The target is Sporulation initiation factor Spo0A C-terminal domain-containing protein, from unclassified Bacillota.

Target sequence: MQLSDILFRLGIYRIYQCHDYVFTTVTLACQDPELLQALSRRLYPAAAVQCQCTPIAVSRGIRNAVSRAWRLNPSLFSVIAGHPVLTPPTPREFLCMVCNYLWAQETRASAPTTSAL

Starting minibinder: MSPFEKLLKALLEAVERSGFEEAIREFREMAKEYSELYEEIVASGLHERDEIEELTDLLEWEYAQIQKKIASS

Predicted complex (target, then binder):
């Protein structure tokens, strides 16, 4: 399931300004997982440059997107996380669970050839 | 005033003392957004300490960027 499909099922639609903030931020984090260790110093500023907005707009947009998704489809968070999610996650937790889901999905689809070495 | 609001006020006053009108205008507008988001976090009551910590880190990063602009102008 691609990132765009995940966001759609969460109710984070393309017509919402926060959609692009979430999409860009997750995409950056998937490409460079170290960014998840430095939301304020690295990840949010980088997403803001790409979205042509402020880092606080990115942070606020992600927070609003999580709040909306939790209201509309809270059970989907447990599916994405791969474990029970009983309360709304923080933005950091949300970004981590989506990135981990995409990595796990990609790993299964691209079975590695590790047995030779 | 909360510790976050005291910090925001102190940083804004520091930028205002610089005398660089563009930086002052930019940081004043930004400060409104931080105050609004802070109040939203407090009103929700969810993950308050962690979210205020992240917001504080971001505010300090933004302040550092403004100070770099002042120094390089």
């Amino acid at each position: 399931m691609q990132l765009s499909d995940i966001l759609f099922r969460l109710g984070i639609y393309r017509i919402y300004q926060c959609h692009d903030y979430v999409f860009t931020t997750v995409t950056l984090a998937c490409q460079d997982p170290e960014l998840l260790q430095a939301l304020s110093r690295r990840l949010y500023p980088a997403a803001a440059v790409q979205c042509q907005c402020t880092p606080i707009a990115v942070s606020r947009g992600i927070r609003n997107a999580v709040s909306r998704a939790w209201r509309l489809n809270p059970s989907l968070f447990s599916v994405i996380a791969g474990h029970p999610v009983l309360t709304p996650p923080t933005p950091r937790e949300f970004l981590c669970m989506v990135c981990n889901y995409l990595w796990a999905q990609e790993t299964r689809a691209s079975a590695p050839t590790t047995s030779a070495l | 005033m909360s510790p976050f609001e005291k910090l925001l006020k102190a940083l804004l006053e520091a930028v205002e003392r610089s005398g660089f009108e563009e930086a002052i205008r930019e940081f004043r507008e930004m400060a409104k957004e931080y105050s609004e988001l802070y109040e939203e976090i407090v009103a929700s009551g969810l993950h308050e300490r962690d979210e205020i910590e992240e917001l504080t880190d971001l505010l300090e990063w933004e302040y550092a960027q403004i100070q770099k602009k002042i120094a390089s102008s």

All structures and outcomes here were computed rather than measured, so every statement about binding is a prediction.

Y34A/E51L/E54Y was predicted to be strongly unfavorable for binding. On the binder's third helix, Glu51 and Glu54 had formed salt bridges with target Arg63 and Arg92. Leucine and tyrosine still packed against the target, but neither could pair with a positive charge. On the second helix, Ala34 hardly reached target Ile56, where the tyrosine had rested. Any of these losses could have contributed, and the starting design remained the parent sequence.

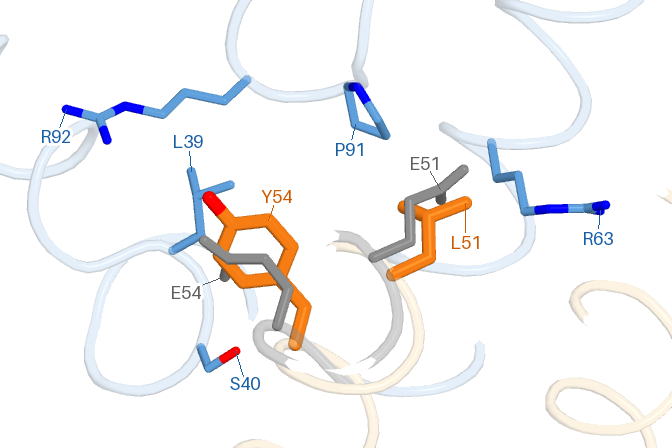
E54Y and E51L near target Leu39, Ser40, Arg63, Pro91 and Arg92, with old side chains in gray, new ones in orange and target residues in blue. Here and below, any dashes link polar atoms that lie close in one sampled model; some don't hold up in repeat predictions, and the text doesn't count them.

The D50E variant showed better predicted binding. Asp50, on the binder's third helix, had made no steady contact, whereas glutamate packed against Thr90 in a target loop. The extra methylene probably supplied the reach while preserving the negative charge. This variant became the parent sequence.

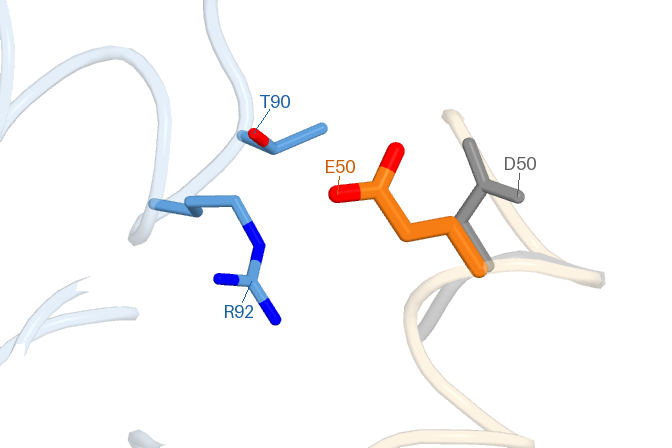
D50E with target Thr90 and Arg92.

The interface after E33D/E50R/E62Q was plausibly less stable in the model. Arg50 traded packing on target Thr90 for a salt bridge with target Glu93, and Asp33 still lay against target Ile56. However, Gln62 only grazed target Pro55, and binder Glu54 lost a hydrogen bond to target Ser40. The new salt bridge apparently did not make up for the losses, and the set was dropped.

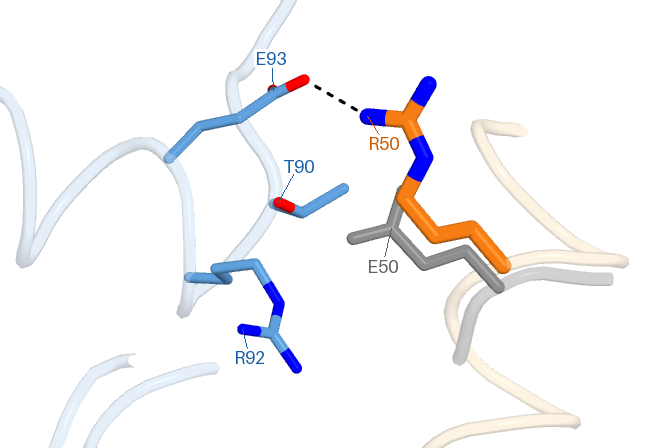
E50R with target Thr90, Arg92 and Glu93.

W61E came out unfavorable in the prediction. Tryptophan on the binder's third helix had covered target Arg41, Pro45 and Pro55 and donated a hydrogen bond to the Arg41 backbone. Glutamate made only glancing contact with target Ser40 and Arg41. An acid beside an arginine can look attractive, but no salt bridge appeared, and the lost ring surface probably mattered more. Trp61 stayed.

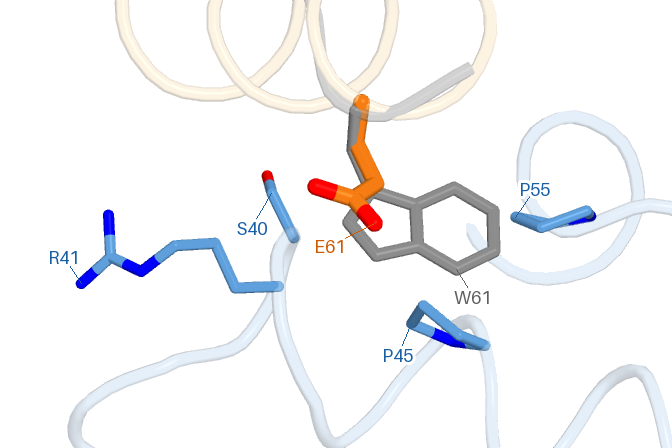
W61E with target Ser40, Arg41, Pro45 and Pro55.

The D57A/W61Y/S72A variant showed improved binding in the model. Tyr61 kept an aromatic face against target Arg41 and Pro45, though it gave up the backbone hydrogen bond and the Pro55 contact. Binder position 57 was marginal to the interface before and after, and position 72 had no steady contact. These contacts don't explain the gain, although alanine generally suits helices better than aspartate or serine. All three changes entered the parent sequence.

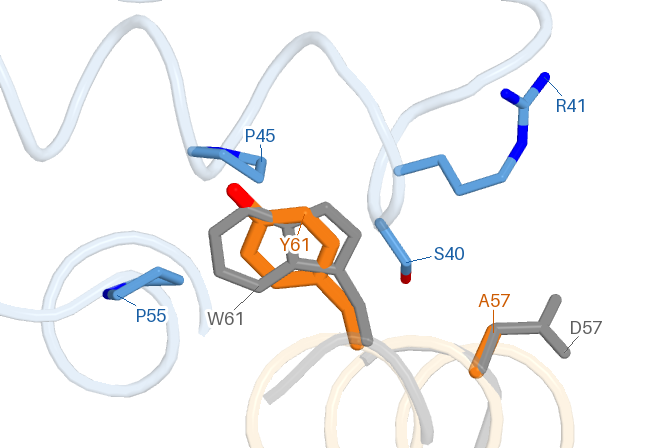
W61Y and D57A with target Ser40, Arg41, Pro45 and Pro55.

After L37Y/L58E/Y61A, the modeled interface was much less stable. Tyr37 on the binder's second helix extended its contacts to target Ser59 and Arg63. But Glu58 lost the leucine's packing on target Pro55 and Ile56, despite hydrogen bonding to Ser59, and Ala61 no longer reached target Arg41 or Pro45. Stripping nonpolar surface from the third helix likely outweighed the additions. None of the changes was kept.

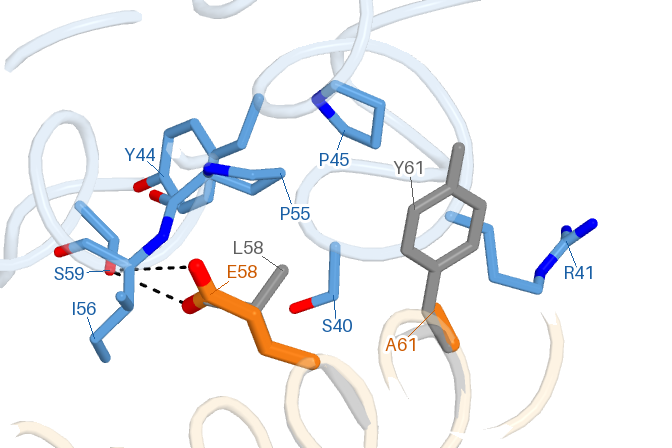
L58E and Y61A with target Ser40, Arg41, Tyr44, Pro45, Pro55, Ile56 and Ser59.

M30L/L37Q/E40D, all on the binder's second helix, was computed to be favorable. Leu30 packed on target Thr54, where methionine had made no steady contact, and Gln37 preserved the packing on target Ile56 and Arg60. Binder Glu51 also picked up target Pro91. The shorter Asp40 lost the salt bridge to target Arg60, so that pairing seemed dispensable in this combination. The added packing may explain the gain, though no change was tested alone. This became the parent sequence.

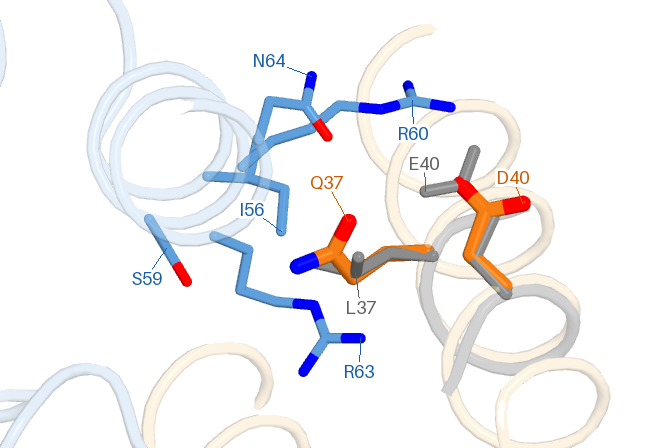
L37Q and E40D with target Ile56, Ser59, Arg60, Arg63 and Asn64.

The L30Y/Y34L/E50D variant showed far poorer predicted binding. The bulkier Tyr30 left target Thr54 for Ile56, which Leu34 also contacted, and Asp50 lost what had become a light touch on target Thr90. Binder Gln37 gained hydrogen bonds but stopped packing on Ile56, while binder Leu58 lost target Tyr44. Rearranging the side chains around Ile56 may have spoiled the fit, and the parent sequence was retained.

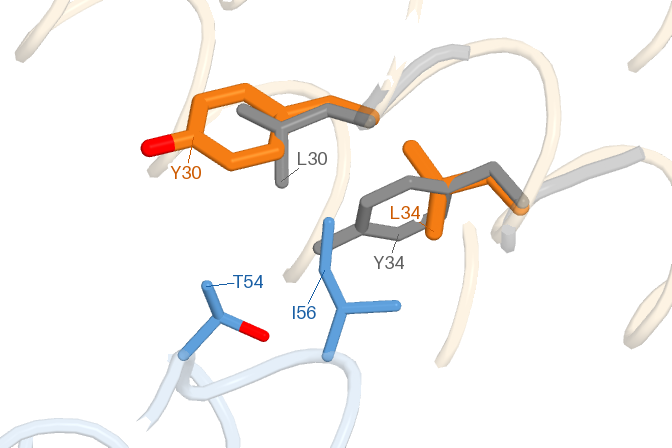
L30Y and Y34L with target Thr54 and Ile56.

The interface after E62N was predicted to be much less stable. Glu62, on the binder's third helix, had packed against target Pro55, whereas the shorter asparagine made no steady contact. Binder Leu58 also came away from target Tyr44. Glutamate's methylenes can provide useful packing even without a salt bridge, and asparagine is a poorer helix former, so both reach and helix stability may have suffered. Glu62 stayed.

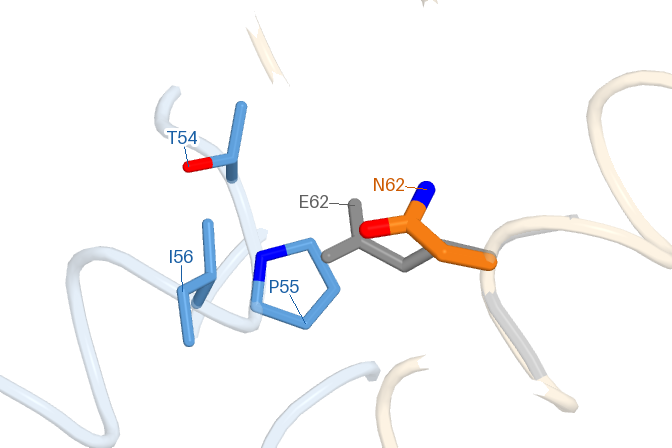
E62N with target Thr54, Pro55 and Ile56.

Y34F/L46I/R49E was unfavorable in the model. Phe34 still packed on target Ile56, Ile46 in the binder's loop still met target Pro88, and position 49 had no steady contact either way. Binder Leu58 again lost target Tyr44, while Gln37 gained hydrogen bonds. The changed residues' own contacts offered little explanation, so a subtle shift in fit is only a guess. The set was discarded.

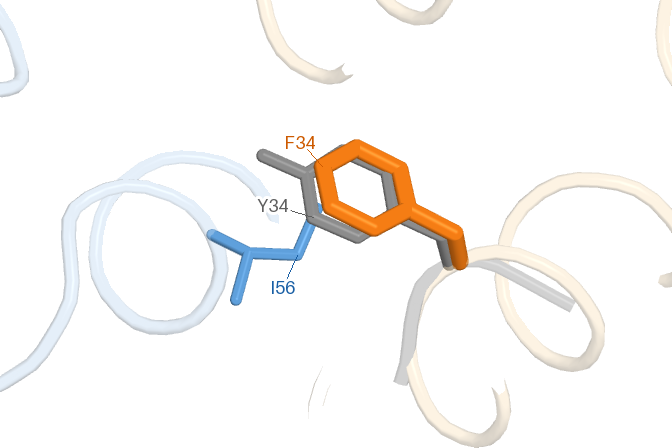
Y34F with target Ile56.

The L46E/E51H/L58Y variant showed much poorer predicted binding, and the model could not place it with confidence. In the parent sequence, Leu46 had packed on target Pro88, Glu51 had paired with target Arg63, and Leu58 had nestled among target Ser40, Tyr44, Pro55 and Ile56. Charging the first site, removing the acid from the second and enlarging the third could each have hurt. Nothing was carried forward.

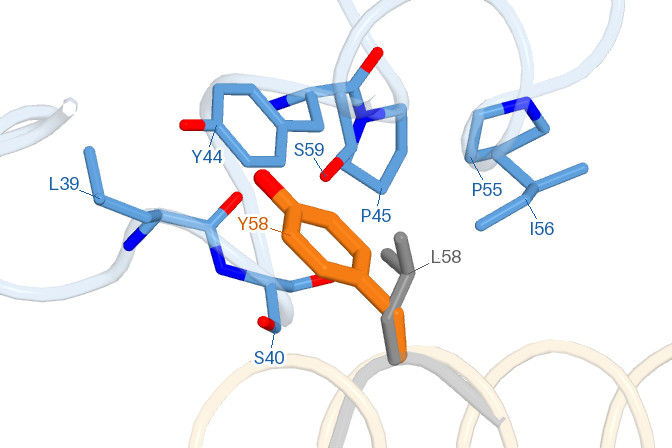
L58Y, with the variant laid onto the earlier design's pose, near target Ser40, Tyr44, Pro55 and Ile56.

Following I41H/E51Q/E62D, the computed interface was far less stable, with no reliable pose to inspect. Binder Ile41 and Glu51 had both engaged target Arg63, through packing and charge respectively. Histidine is more polar than isoleucine, glutamine cannot form a salt bridge, and aspartate at 62 has less reach toward target Pro55. Those were plausible causes, but they could not be separated. The parent sequence stood.

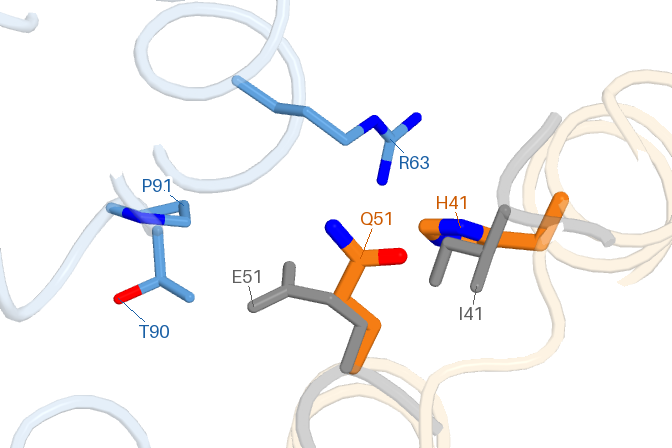
E51Q and I41H with target Arg63, Thr90 and Pro91.

E50D/E51D/E54H was predicted to be very unfavorable. Asp50 still brushed target Thr90, and Asp51 kept the salt bridge with target Arg63 but lost the packing on Pro91. His54 retained the backbone hydrogen bond to target Ser40, while losing the other hydrogen bond to that serine and the salt bridge with target Arg92. Preserving the Arg63 pairing was therefore not enough, and the glutamates were kept.

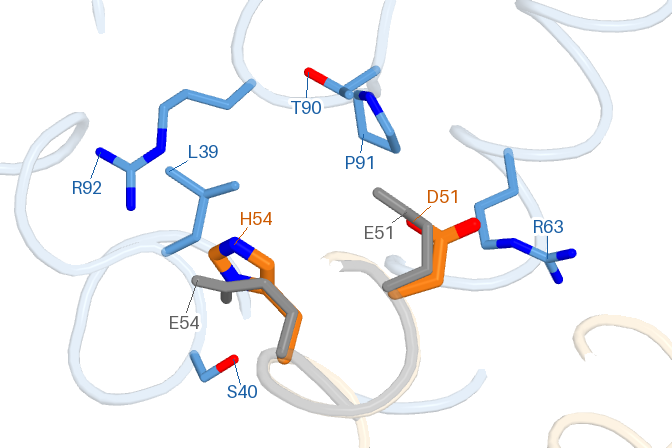
E54H and E51D with target Leu39, Ser40, Arg63, Thr90, Pro91 and Arg92.

The A57V variant showed essentially unchanged predicted binding. Alanine on the binder's third helix had only skimmed target Ser40, whereas valine packed against both Ser40 and Arg41. There was room for the larger side chain, but the contact brought no clear benefit, perhaps because beta-branched residues are less comfortable in helices. Ala57 stayed in the parent sequence.

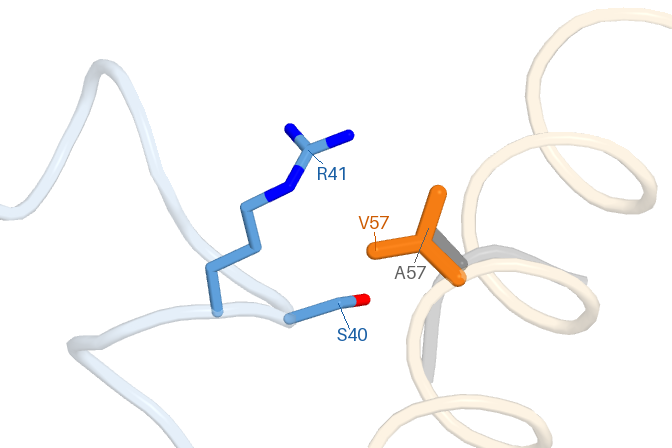
A57V with target Ser40 and Arg41.

The interface after Y34E/D40F/L46V was much less stable in the prediction. Glu34 left target Ile56 for a salt bridge with target Arg63, and Phe40 took over the Pro88 contact that Val46 had lost. Binder Glu36 lost its salt bridge with target Arg60, and Gln37 came off Ile56. This suggested that the binder had shifted, with new contacts that compensated poorly for the old ones. The variant was set aside.

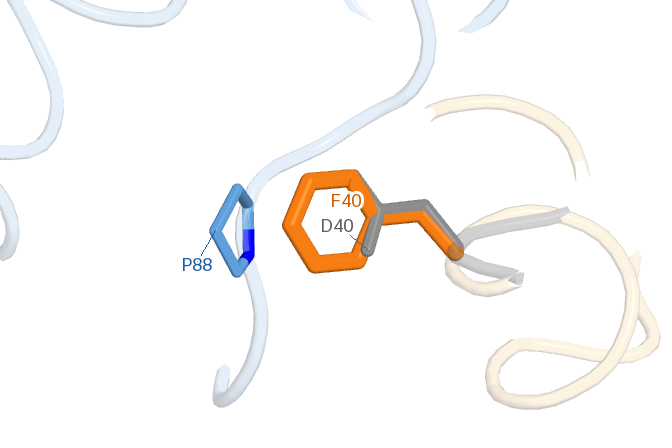
D40F near target Pro88, with the old binder laid onto the new pose.

Y61N was computed to be unfavorable. The binder's tyrosine had packed on target Arg41 and Pro45, while asparagine only skimmed them and Ser40. Together with W61E, this suggested that the site prefers a broad aromatic face, which can lie against a proline ring and an arginine side chain, to a smaller polar residue. Tyr61 was retained.

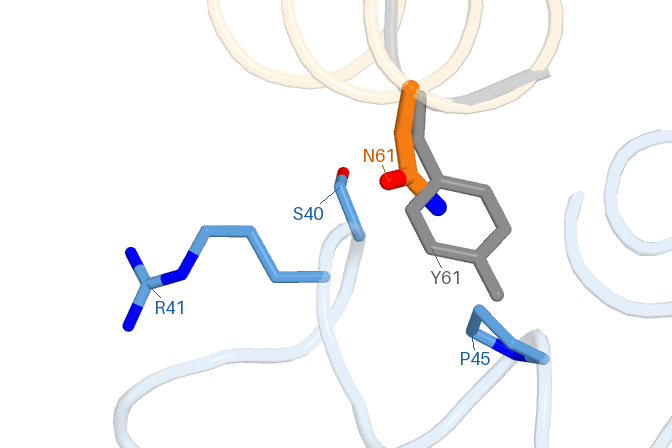
Y61N with target Ser40, Arg41 and Pro45.

The E50K/E51K/Y61N variant showed far poorer predicted binding and gave no trustworthy pose. Y61N alone had cost less, which pointed to the lysines as an added burden. They replaced acids near an arginine-rich target surface, including the partner of Arg63, so charge repulsion was a reasonable inference. The parent sequence was unchanged.

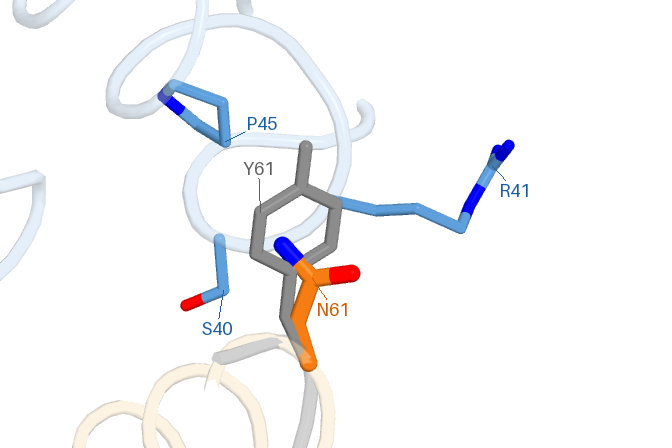
Y61N, with the variant laid onto the earlier design's pose, near target Ser40, Arg41 and Pro45.

With L46Y/E51Q/L55R, the modeled interface was far less stable, and the binder's placement was uncertain. Gln51 removed the charge facing target Arg63, and Tyr46 added bulk where leucine had met target Pro88. Binder Leu55 had only grazed target Ile56, but arginine there added positive charge against an already basic surface. No individual cause could be established, and these changes were dropped too.

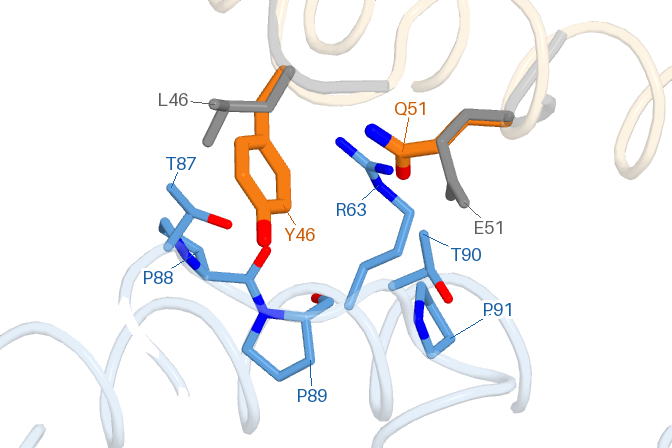
E51Q and L46Y, with the variant laid onto the earlier design's pose, near target Arg63, Pro88, Thr90 and Pro91.

The best design overall carried M30L/L37Q/E40D/D50E/D57A/W61Y/S72A. It was predicted to bind far better than the starting design, with a confidently modeled interface.

Final sequence: MSPFEKLLKALLEAVERSGFEEAIREFRELAKEYSEQYEDIVASGLHEREEIEELTALLEYEYAQIQKKIAAS

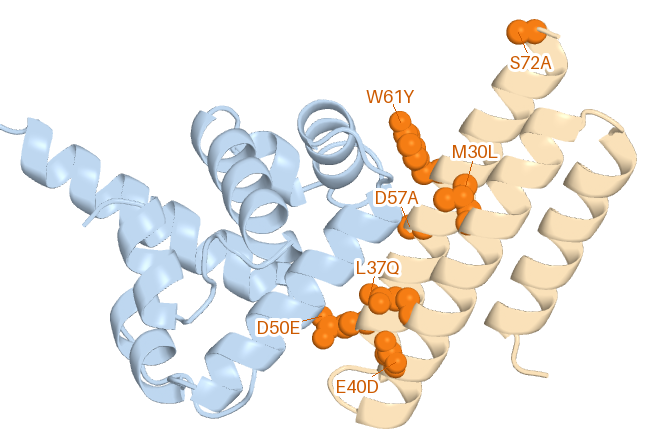
The final complex, with the target in pale blue, the binder in pale orange and side chains that differ from the start as orange spheres.

For this target, the predictions favor acids facing its arginines, combined with close packing on its prolines and Ile56. In the final model, binder Glu36, Glu51 and Glu54 paired with target Arg60, Arg63 and Arg92, respectively. Every variant that replaced Glu51 or Glu54 fared far worse, although each carried other changes too. The single changes gave firmer evidence, favoring an aromatic residue at binder position 61 against target Arg41 and Pro45, glutamate over asparagine at 62 against Pro55, and glutamate over aspartate at 50 near Thr90.

The remaining packing was supported less directly. It came from binder Leu58 among target Ser40, Tyr44, Pro55 and Ile56, from Leu30 on target Thr54, and from Glu33, Tyr34 and Gln37 around target Ile56. Binder Ile41 lay against target Arg63, while Leu46 and His47 held the target loop at Pro88 and Thr90. Binder position 57 accepted either alanine or valine.

The predictions argue against positive charge at binder positions 50 and 51, shorter side chains at 51 and 62, smaller polar residues at 61, and charge or extra bulk at 58. They also caution against giving up established packing for a new salt bridge or hydrogen bond, since variants that made this trade repeatedly came out behind.